The starting design is an antibody Fv that sits on the loops and strands of a fibronectin type-III domain from the human collagen alpha-1(VII) chain.

Starting design: VH: QVQLVQSGAEVKKPGASVKVSCKASGYIFLLNDYNWMRQAPGQGLEWMGWIDTILGTKTYADKFQGRVTFTLDTSISTAYMELSRLRSDDTAVYYCARAIFKGQSYFLDKWGQGTLVTVSS VL: DVVMTQSPLSLPVTLGQPASISCRSSQSLLKSNGDSSLHWYLQKPGQSPQLLIYLVSKRAWGVPDRFSGSGSGTDFTLKISRVEAEDVGVYYCMQTAQDPATFGQGTKLEIK

Target: APRDLVLSEPSSQSLRVQWTAASGPVTGYKVQYTPLTGLGQPLPSERQEVNVPAGETSVRLRGLRPLTEYQVTVIALYANSIGEAVSGTARTTALE

Folding the sequences together gives this model.
Amino acid sequence: APRDLVLSEPSSQSLRVQWTAASGPVTGYKVQYTPLTGLGQPLPSERQEVNVPAGETSVRLRGLRPLTEYQVTVIALYANSIGEAVSGTARTTALE
Amino acid sequence: QVQLVQSGAEVKKPGASVKVSCKASGYIFLLNDYNWMRQAPGQGLEWMGWIDTILGTKTYADKFQGRVTFTLDTSISTAYMELSRLRSDDTAVYYCARAIFKGQSYFLDKWGQGTLVTVSS
Amino acid sequence: DVVMTQSPLSLPVTLGQPASISCRSSQSLLKSNGDSSLHWYLQKPGQSPQLLIYLVSKRAWGVPDRFSGSGSGTDFTLKISRVEAEDVGVYYCMQTAQDPATFGQGTKLEIK
């Protein structure tokens, strides 16, 4: 499983995601991100995913809504399985 | 072979609850989210909500909020939908479906066979 | 909620002839990447729905090329170039651009 998830450097439409590499023969990572309503409910219509190569442990998420809390999850991928996930939340800033 | 197999038909009295299962096979269950729909006899399709398999977080359509619960048993690759305080107008075929995310959208590429729930006094 | 309106609701067609089904949304389904979140399903008699077309125009695996989809934003069309007996059933459009997801009323295609 990826460890030590850090969500940082928010802008009005982006966030930086960093993690410590998962152990074993990782083939890549999947990063899922979903905005939450003011009541904490996820919005499936706005959910997105990006794939990250095995040798990388960070990505900048783009196209996010301003002033919006996002739930971000990083999943390690293996040839025939997935590892445990790590998750956290962060908020984008106001539009300038 | 990708399949979603649902539990069998149920007959319930008003006020009871029903729990419908949806078992996935032929793929890694945790890689997809699941949606629930229903279809009253002779009627169209109605979306009930969505569940994330990794975190178990859920979104319910407002109409069902407070009466429906989605759960998972990841050890047997199964999603569940429980609807409580049943009324006669809850008589319908209930479907599960897996979601595929592509770009900025999702669609439901595989559906279970459906589970008829009949609510009668 | 986004209202999806299909027309016609009943569509009798002669075998071998073309068919066209319209779906209109009450709000734009367009996403920032240029895709519209509009999908088509066929429910054959006695069966569960099956995916035909996703993202307006992309055919699902195994769907014959006589099925095609077009449109953008709020107006969408499913076309069948030559109707076959196996095409009988109810066609639904579905939007996933906004929560909750919603379906059109369905279009029942029959052979006359």
């Amino acid at each position: 499983a990826p460890r030590d998830l850090v969500l940082s450097e928010p802008s009005s439409q982006s966030l930086r995601v960093q993690w410590t590499a998962a152990s074993g023969p990782v083939t890549g990572y999947k990063v899922q991100y979903t905005p939450l309503t003011g009541l904490g409910q996820p919005l499936p219509s706005e959910r997105q995913e990006v794939n990250v190569p095995a040798g990388e442990t960070s990505v900048r998420l783009r196209g996010l809504r301003p002033l919006t809390e996002y739930q971000v999850t990083v999943i390690a991928l293996y040839a025939n399985s997935i590892g445990e996930a790590v998750s956290g939340t962060a908020r984008t800033t106001a539009l300038e | 072979q990708v399949q979603l197999v649902q539990s069998g038909a149920e007959v319930k009295k008003p006020g009871a609850s029903v729990k419908v299962s949806c078992k996935a096979s032929g793929y890694i269950f945790l890689l997809n989210d699941y949606n629930w729909m229903r279809q009253a006899p002779g009627q169209g399709l109605e979306w009930m909500g969505w569940i994330d398999t990794i975190l178990g977080t859920k979104t319910y359509a407002d109409k069902f909020q407070g009466r429906v619960t989605f759960t998972l048993d990841t050890s047997i690759s199964t999603a569940y939908m429980e609807l409580s305080r049943l009324r006669s107008d809850d008589t319908a075929v209930y479907y599960c479906a897996r979601a595929i995310f592509k770009g900025q959208s999702y669609f439901l590429d595989k559906w279970g066979q459906g589970t008829l729930v009949t609510v009668s006094s | 909620d986004v209202v999806m309106t299909q027309s016609p609701l009943s569509l009798p067609v002669t075998l071998g002839q073309p068919a066209s089904i319209s779906c209109r949304s009450s709000q734009s389904l367009l996403k920032s990447n240029g895709d519209s979140s509009l999908h088509w399903y066929l429910q054959k008699p006695g069966q569960s729905p099956q995916l035909l077309i996703y993202l307006v125009s992309k055919r699902a695996w195994g769907v014959p090329d006589r099925f095609s989809g077009s449109g953008s934003g709020t107006d969408f069309t499913l076309k069948i170039s030559r109707v076959e007996a196996e095409d009988v059933g109810v066609y639904y459009c579905m939007q996933t651009a906004q929560d909750p997801a919603t379906f059109g009323q369905g279009t029942k295609l029959e052979i006359k």

Every complex here is a computed model, and every binding outcome is a prediction, not a measurement. Binder residues carry HC (heavy chain) or LC (light chain), and unprefixed residues are the target's. Numbering is sequential along each chain.

The binder wraps around the target loop from Q41 to R47. HC D33 and HC D52 form salt bridges with R47, while HC W50 and HC Y106 rest against P44. LC D99 and LC K31 hydrogen-bond to S45. The first heavy-chain loop covers S81 and I82.

Do the swaps HC D52W, HC Q104N and LC T96S together hurt or help binding? They are predicted to help, and all are carried forward. The tryptophan gives up a salt bridge but hydrogen-bonds to Q32 and lies against T34, P42 and R47, which may compensate. The other two new side chains only graze the target.

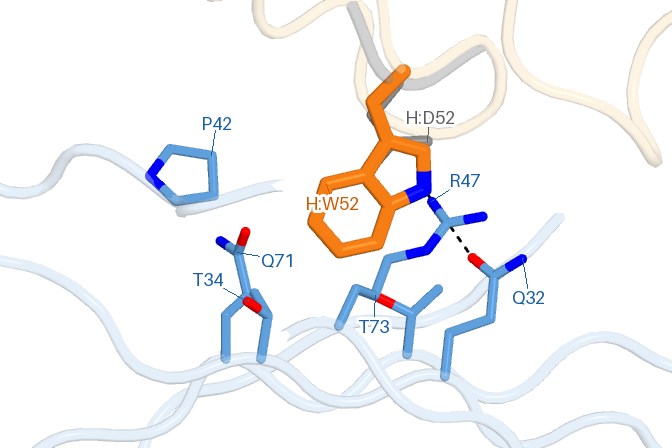
HC D52W near Q32, T34, P42 and R47, with the old side chain gray, the new one orange and target residues blue. Only one of the repeated predictions is pictured each time, with dashes for its possible hydrogen bonds; the text follows the consensus of the predictions, so the two can differ.

Would HC L55Q, HC T59V, HC N104T and LC A97S hurt how this binder sticks? Yes, they are predicted to hurt, and are dropped. HC Q55 exchanges leucine's contact with Q71 for hydrogen bonds to Q32 and T73, and the LC S97 backbone bonds to S45. New hydrogen bonds may not repay the cost of taking polar groups out of water.

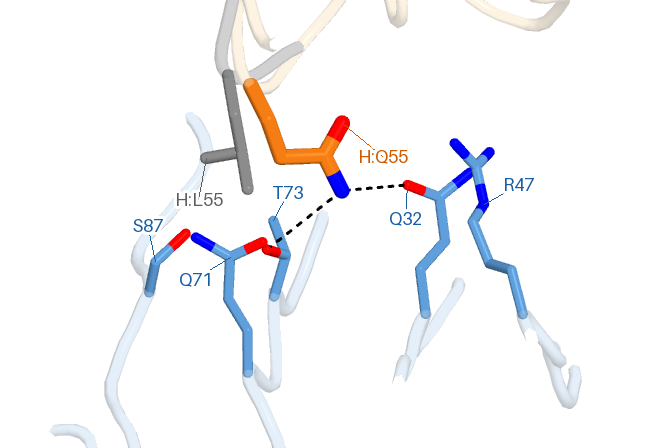
HC L55Q with target Q32, Q71 and T73.

How do HC F101I and LC S32R alter recognition of the target? Predicted recognition improves, making this the best design so far. HC I101 keeps phenylalanine's contacts with R47 and E49 and adds Q48. LC R32 reaches the G63 backbone, whereas the short serine had no lasting partner. Either swap could be responsible.

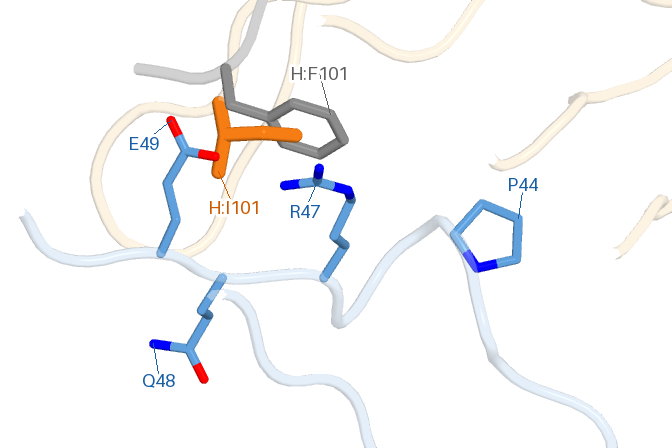
HC F101I beside target R47, Q48 and E49.

Is binding helped or hurt by HC W50M, HC G103L and LC D99L? It is predicted to suffer badly, and the variant is discarded. LC L99 still touches P44 and S45 but cannot make aspartate's hydrogen bonds to S45. HC M50 loses tryptophan's contact with R47, and HC L103 finds no partner. A looser hold on the central loop is the likely cost.

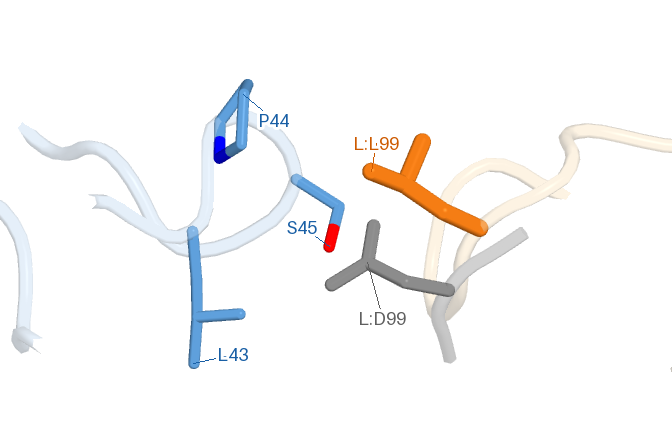
LC D99L with target L43, P44 and S45.

Would HC W52D, HC T53P, HC N104Q and LC S37A weaken the binder's hold? No, they are expected to help, and this variant becomes the best design so far. HC D52 trades tryptophan's broad contact for the original R47 salt bridge, and HC Q104 settles against Q48 again. Nearby, HC T59 regains a hydrogen bond to the P42 backbone. HC P53 and LC A37 make no lasting target contact, so any contribution from them is probably indirect.

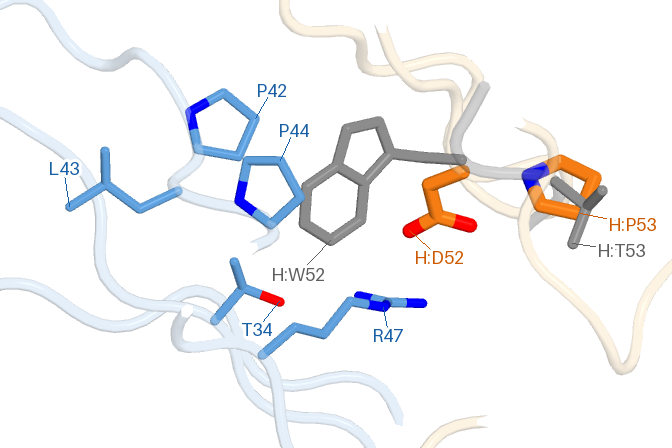
HC W52D and HC T53P with target P42, P44 and R47.

What do HC L31T, HC D52N and HC L55D do to recognition? It worsens sharply in the model, so none is kept. HC T31 holds I82 but lets go of K30 and L77. Neutral HC N52 bonds to Q32 instead of pairing with R47, and HC D55 bonds to Q71 and T73. These polar contacts seem a poor exchange for hydrophobic cover and a salt bridge.

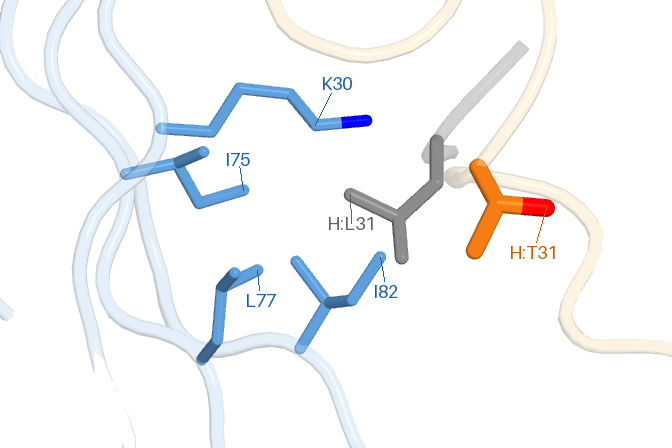
HC L31T with target K30, L77 and I82.

Do HC G103H and LC K31V help or hurt binding? They are predicted to hurt greatly, and are set aside. Lysine at LC 31 bonds to the S45 backbone and pairs with E46, while the short, uncharged valine does neither, a plausible cause. HC H103 gains no stable contact, and replacing a flexible glycine may also strain its loop.

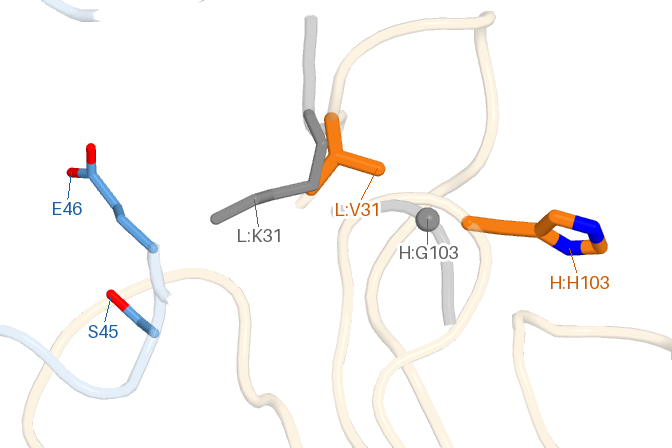
LC K31V and HC G103H with target S45 and E46.

Would HC T59Y, HC Y106V and LC Q98Y hurt how the binder sticks? Yes, predicted binding falls, and the best design so far stands. HC Y59 reaches Q41 but forfeits threonine's bond to the P42 backbone. HC V106 merely brushes the loop where tyrosine lay against P44 and S45. Either loss could matter, and LC Y98 adds little beside S45.

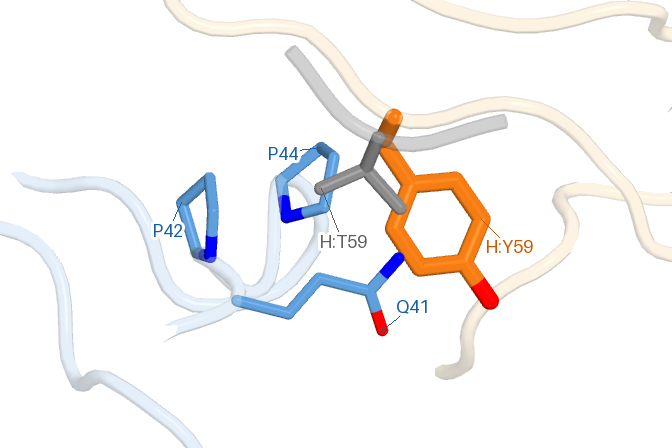
HC T59Y with target Q41, P42 and P44.

How does recognition respond to HC I101L and LC R32S? It is predicted to stay about the same, and the swaps are not adopted. HC L101 keeps R47 and E49 but not Q48, and LC S32 loses arginine's backbone bonds to G63 and L64. Those bonds appear dispensable, unless the leucine offsets their loss.

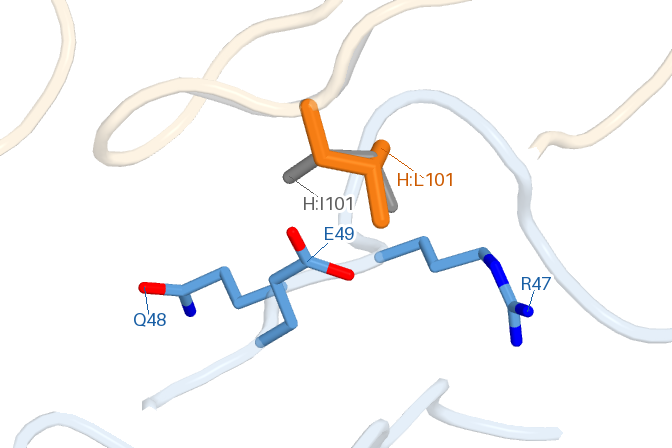
HC I101L with target R47, Q48 and E49.

Does binding gain or lose from HC I28P, HC D33T and LC R32K? It loses heavily in the prediction, and all are dropped. HC T33 cannot form aspartate's salt bridge with R47, HC P28 leaves S81, and LC K32 only skims G63 and L64. Since the previous variant tolerates losing that arginine, the heavy-chain swaps are the likelier causes.

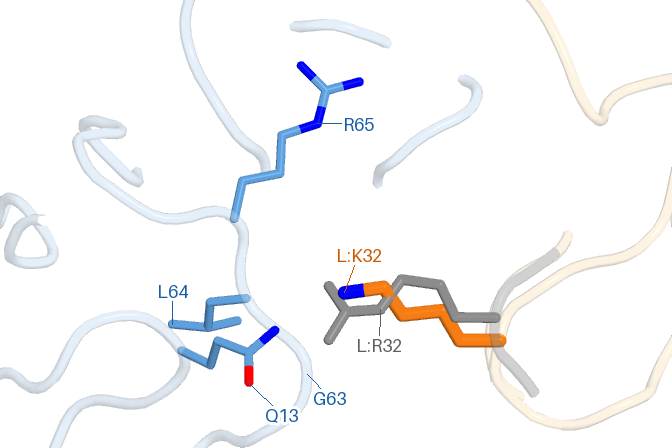
LC R32K with target Q13, G63 and L64.

Would HC I28M, HC L55Q, HC T59Q and HC Y106V loosen the binder's grip? Yes, they are expected to loosen it considerably, and are not kept. HC M28 preserves the contacts with S81 and I82, while HC Q55 leaves Q71 to bond with S87. Once again, the swaps at HC 59 and HC 106 remove the P42 hydrogen bond and the ring against P44 and S45, suggesting that at least one of these matters.

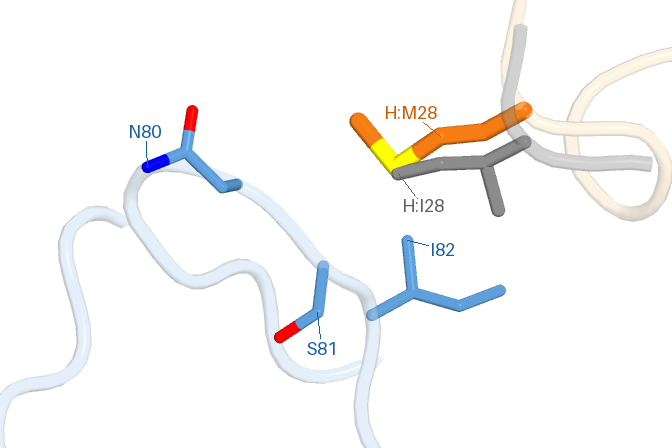
HC I28M with target N80, S81 and I82.

How do HC I101F, HC Q104N and LC R32S change recognition? Modelled recognition becomes much worse, and the variant is discarded. HC F101 loses Q48, HC N104 still touches it, and LC S32 releases G63 and L64. The contacts resemble those of the tolerated HC L101 variant, so they do not explain the gap. The rigid ring may fit less well, or the shorter HC N104 may contribute.

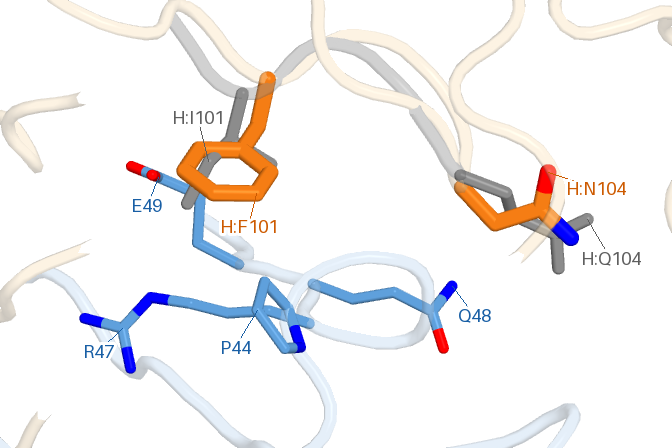
HC I101F and HC Q104N with target R47, Q48 and E49.

Do HC L31G, HC Y106V, LC S96I and LC A97F hurt or help? They are predicted to hurt binding severely, and are dropped. Glycine leaves no side chain to cover K30, L77 and I82, and HC V106 again barely reaches the central loop. LC I96 gains contact with S45, apparently too little to compensate, while LC F97 stays at the fringe.

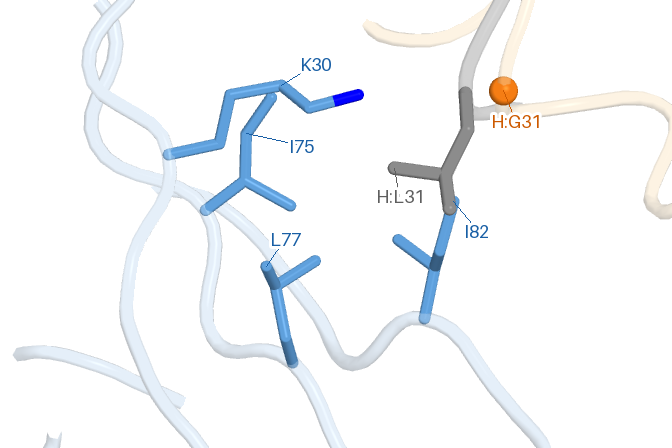
HC L31G with target K30, L77 and I82.

Would HC I28H, HC W50E and HC K58N make the binder stick less well? Yes, far less well by prediction, so none is retained. HC E50 gains a salt bridge with R47 but loses tryptophan's packing against P42 and R47. HC H28 slips off S81, and HC N58 sits clear of the target. An extra charge pair seems unable to make up for the lost surface contact.

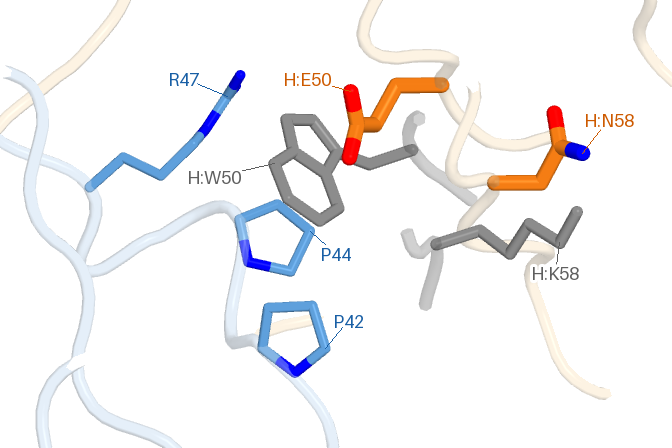
HC W50E and HC K58N with target P42, P44 and R47.

What happens to recognition with HC I101H and LC D99T? It is computed to worsen greatly, and both are set aside. HC H101 bonds to the R47 backbone but abandons Q48 and E49. LC T99 still bonds to the S45 side chain, but loses the backbone bond and the close fit along L43, P44 and S45. Either swap could account for the decline.

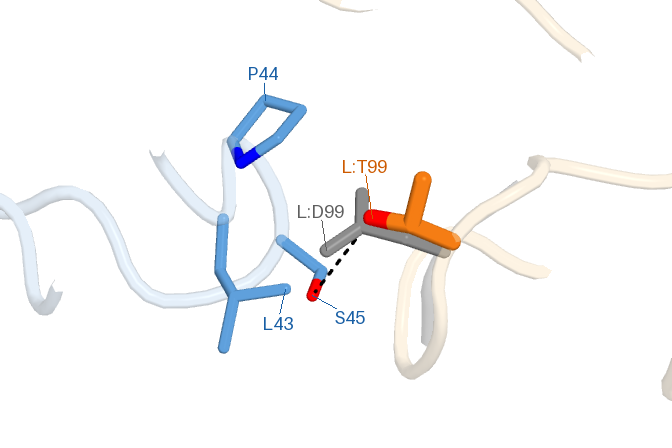
LC D99T with target L43, P44 and S45.

The best design overall is the fifth variant, which differs from the start by HC T53P, HC F101I, LC S32R, LC S37A and LC T96S. It is predicted to bind far better than the start, and its interface is modelled with confidence.

Final design: VH: QVQLVQSGAEVKKPGASVKVSCKASGYIFLLNDYNWMRQAPGQGLEWMGWIDPILGTKTYADKFQGRVTFTLDTSISTAYMELSRLRSDDTAVYYCARAIIKGQSYFLDKWGQGTLVTVSS VL: DVVMTQSPLSLPVTLGQPASISCRSSQSLLKRNGDSALHWYLQKPGQSPQLLIYLVSKRAWGVPDRFSGSGSGTDFTLKISRVEAEDVGVYYCMQSAQDPATFGQGTKLEIK

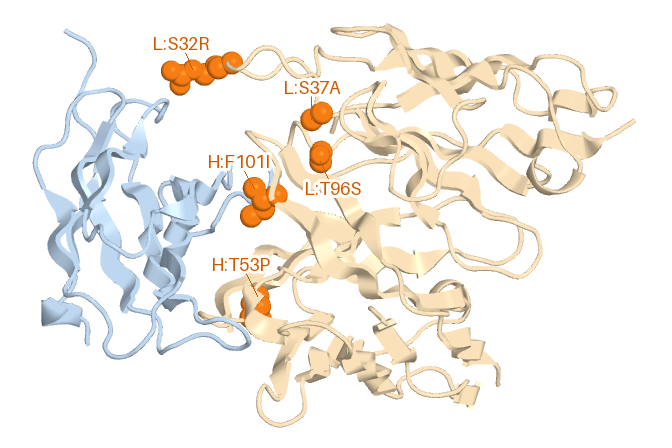
The final complex, with the target pale blue, the binder pale orange and side chains that differ from the start as orange spheres.

What does this target want from a binder? The predictions favor a close hold on the stretch from P42 to E49. Aspartates at HC 33 and HC 52 pair with R47, aromatic rings at HC 50 and HC 106 rest on P44, and threonine at HC 59 bonds to the P42 backbone. Aspartate at LC 99 and lysine at LC 31 secure S45, with the lysine also pairing with E46. HC 101 suits isoleucine or leucine, supported by glutamine at HC 104 against Q48. Away from this stretch, the models favor hydrophobic side chains at HC 28 and HC 31 around I82, and leucine at HC 55 beside Q71.

The predictions disfavor variants that shrink those rings or HC L31, remove the bonds to S45, put bulk at HC 103, or make HC 55 polar. Because every variant combines several swaps, each of these preferences is an inference.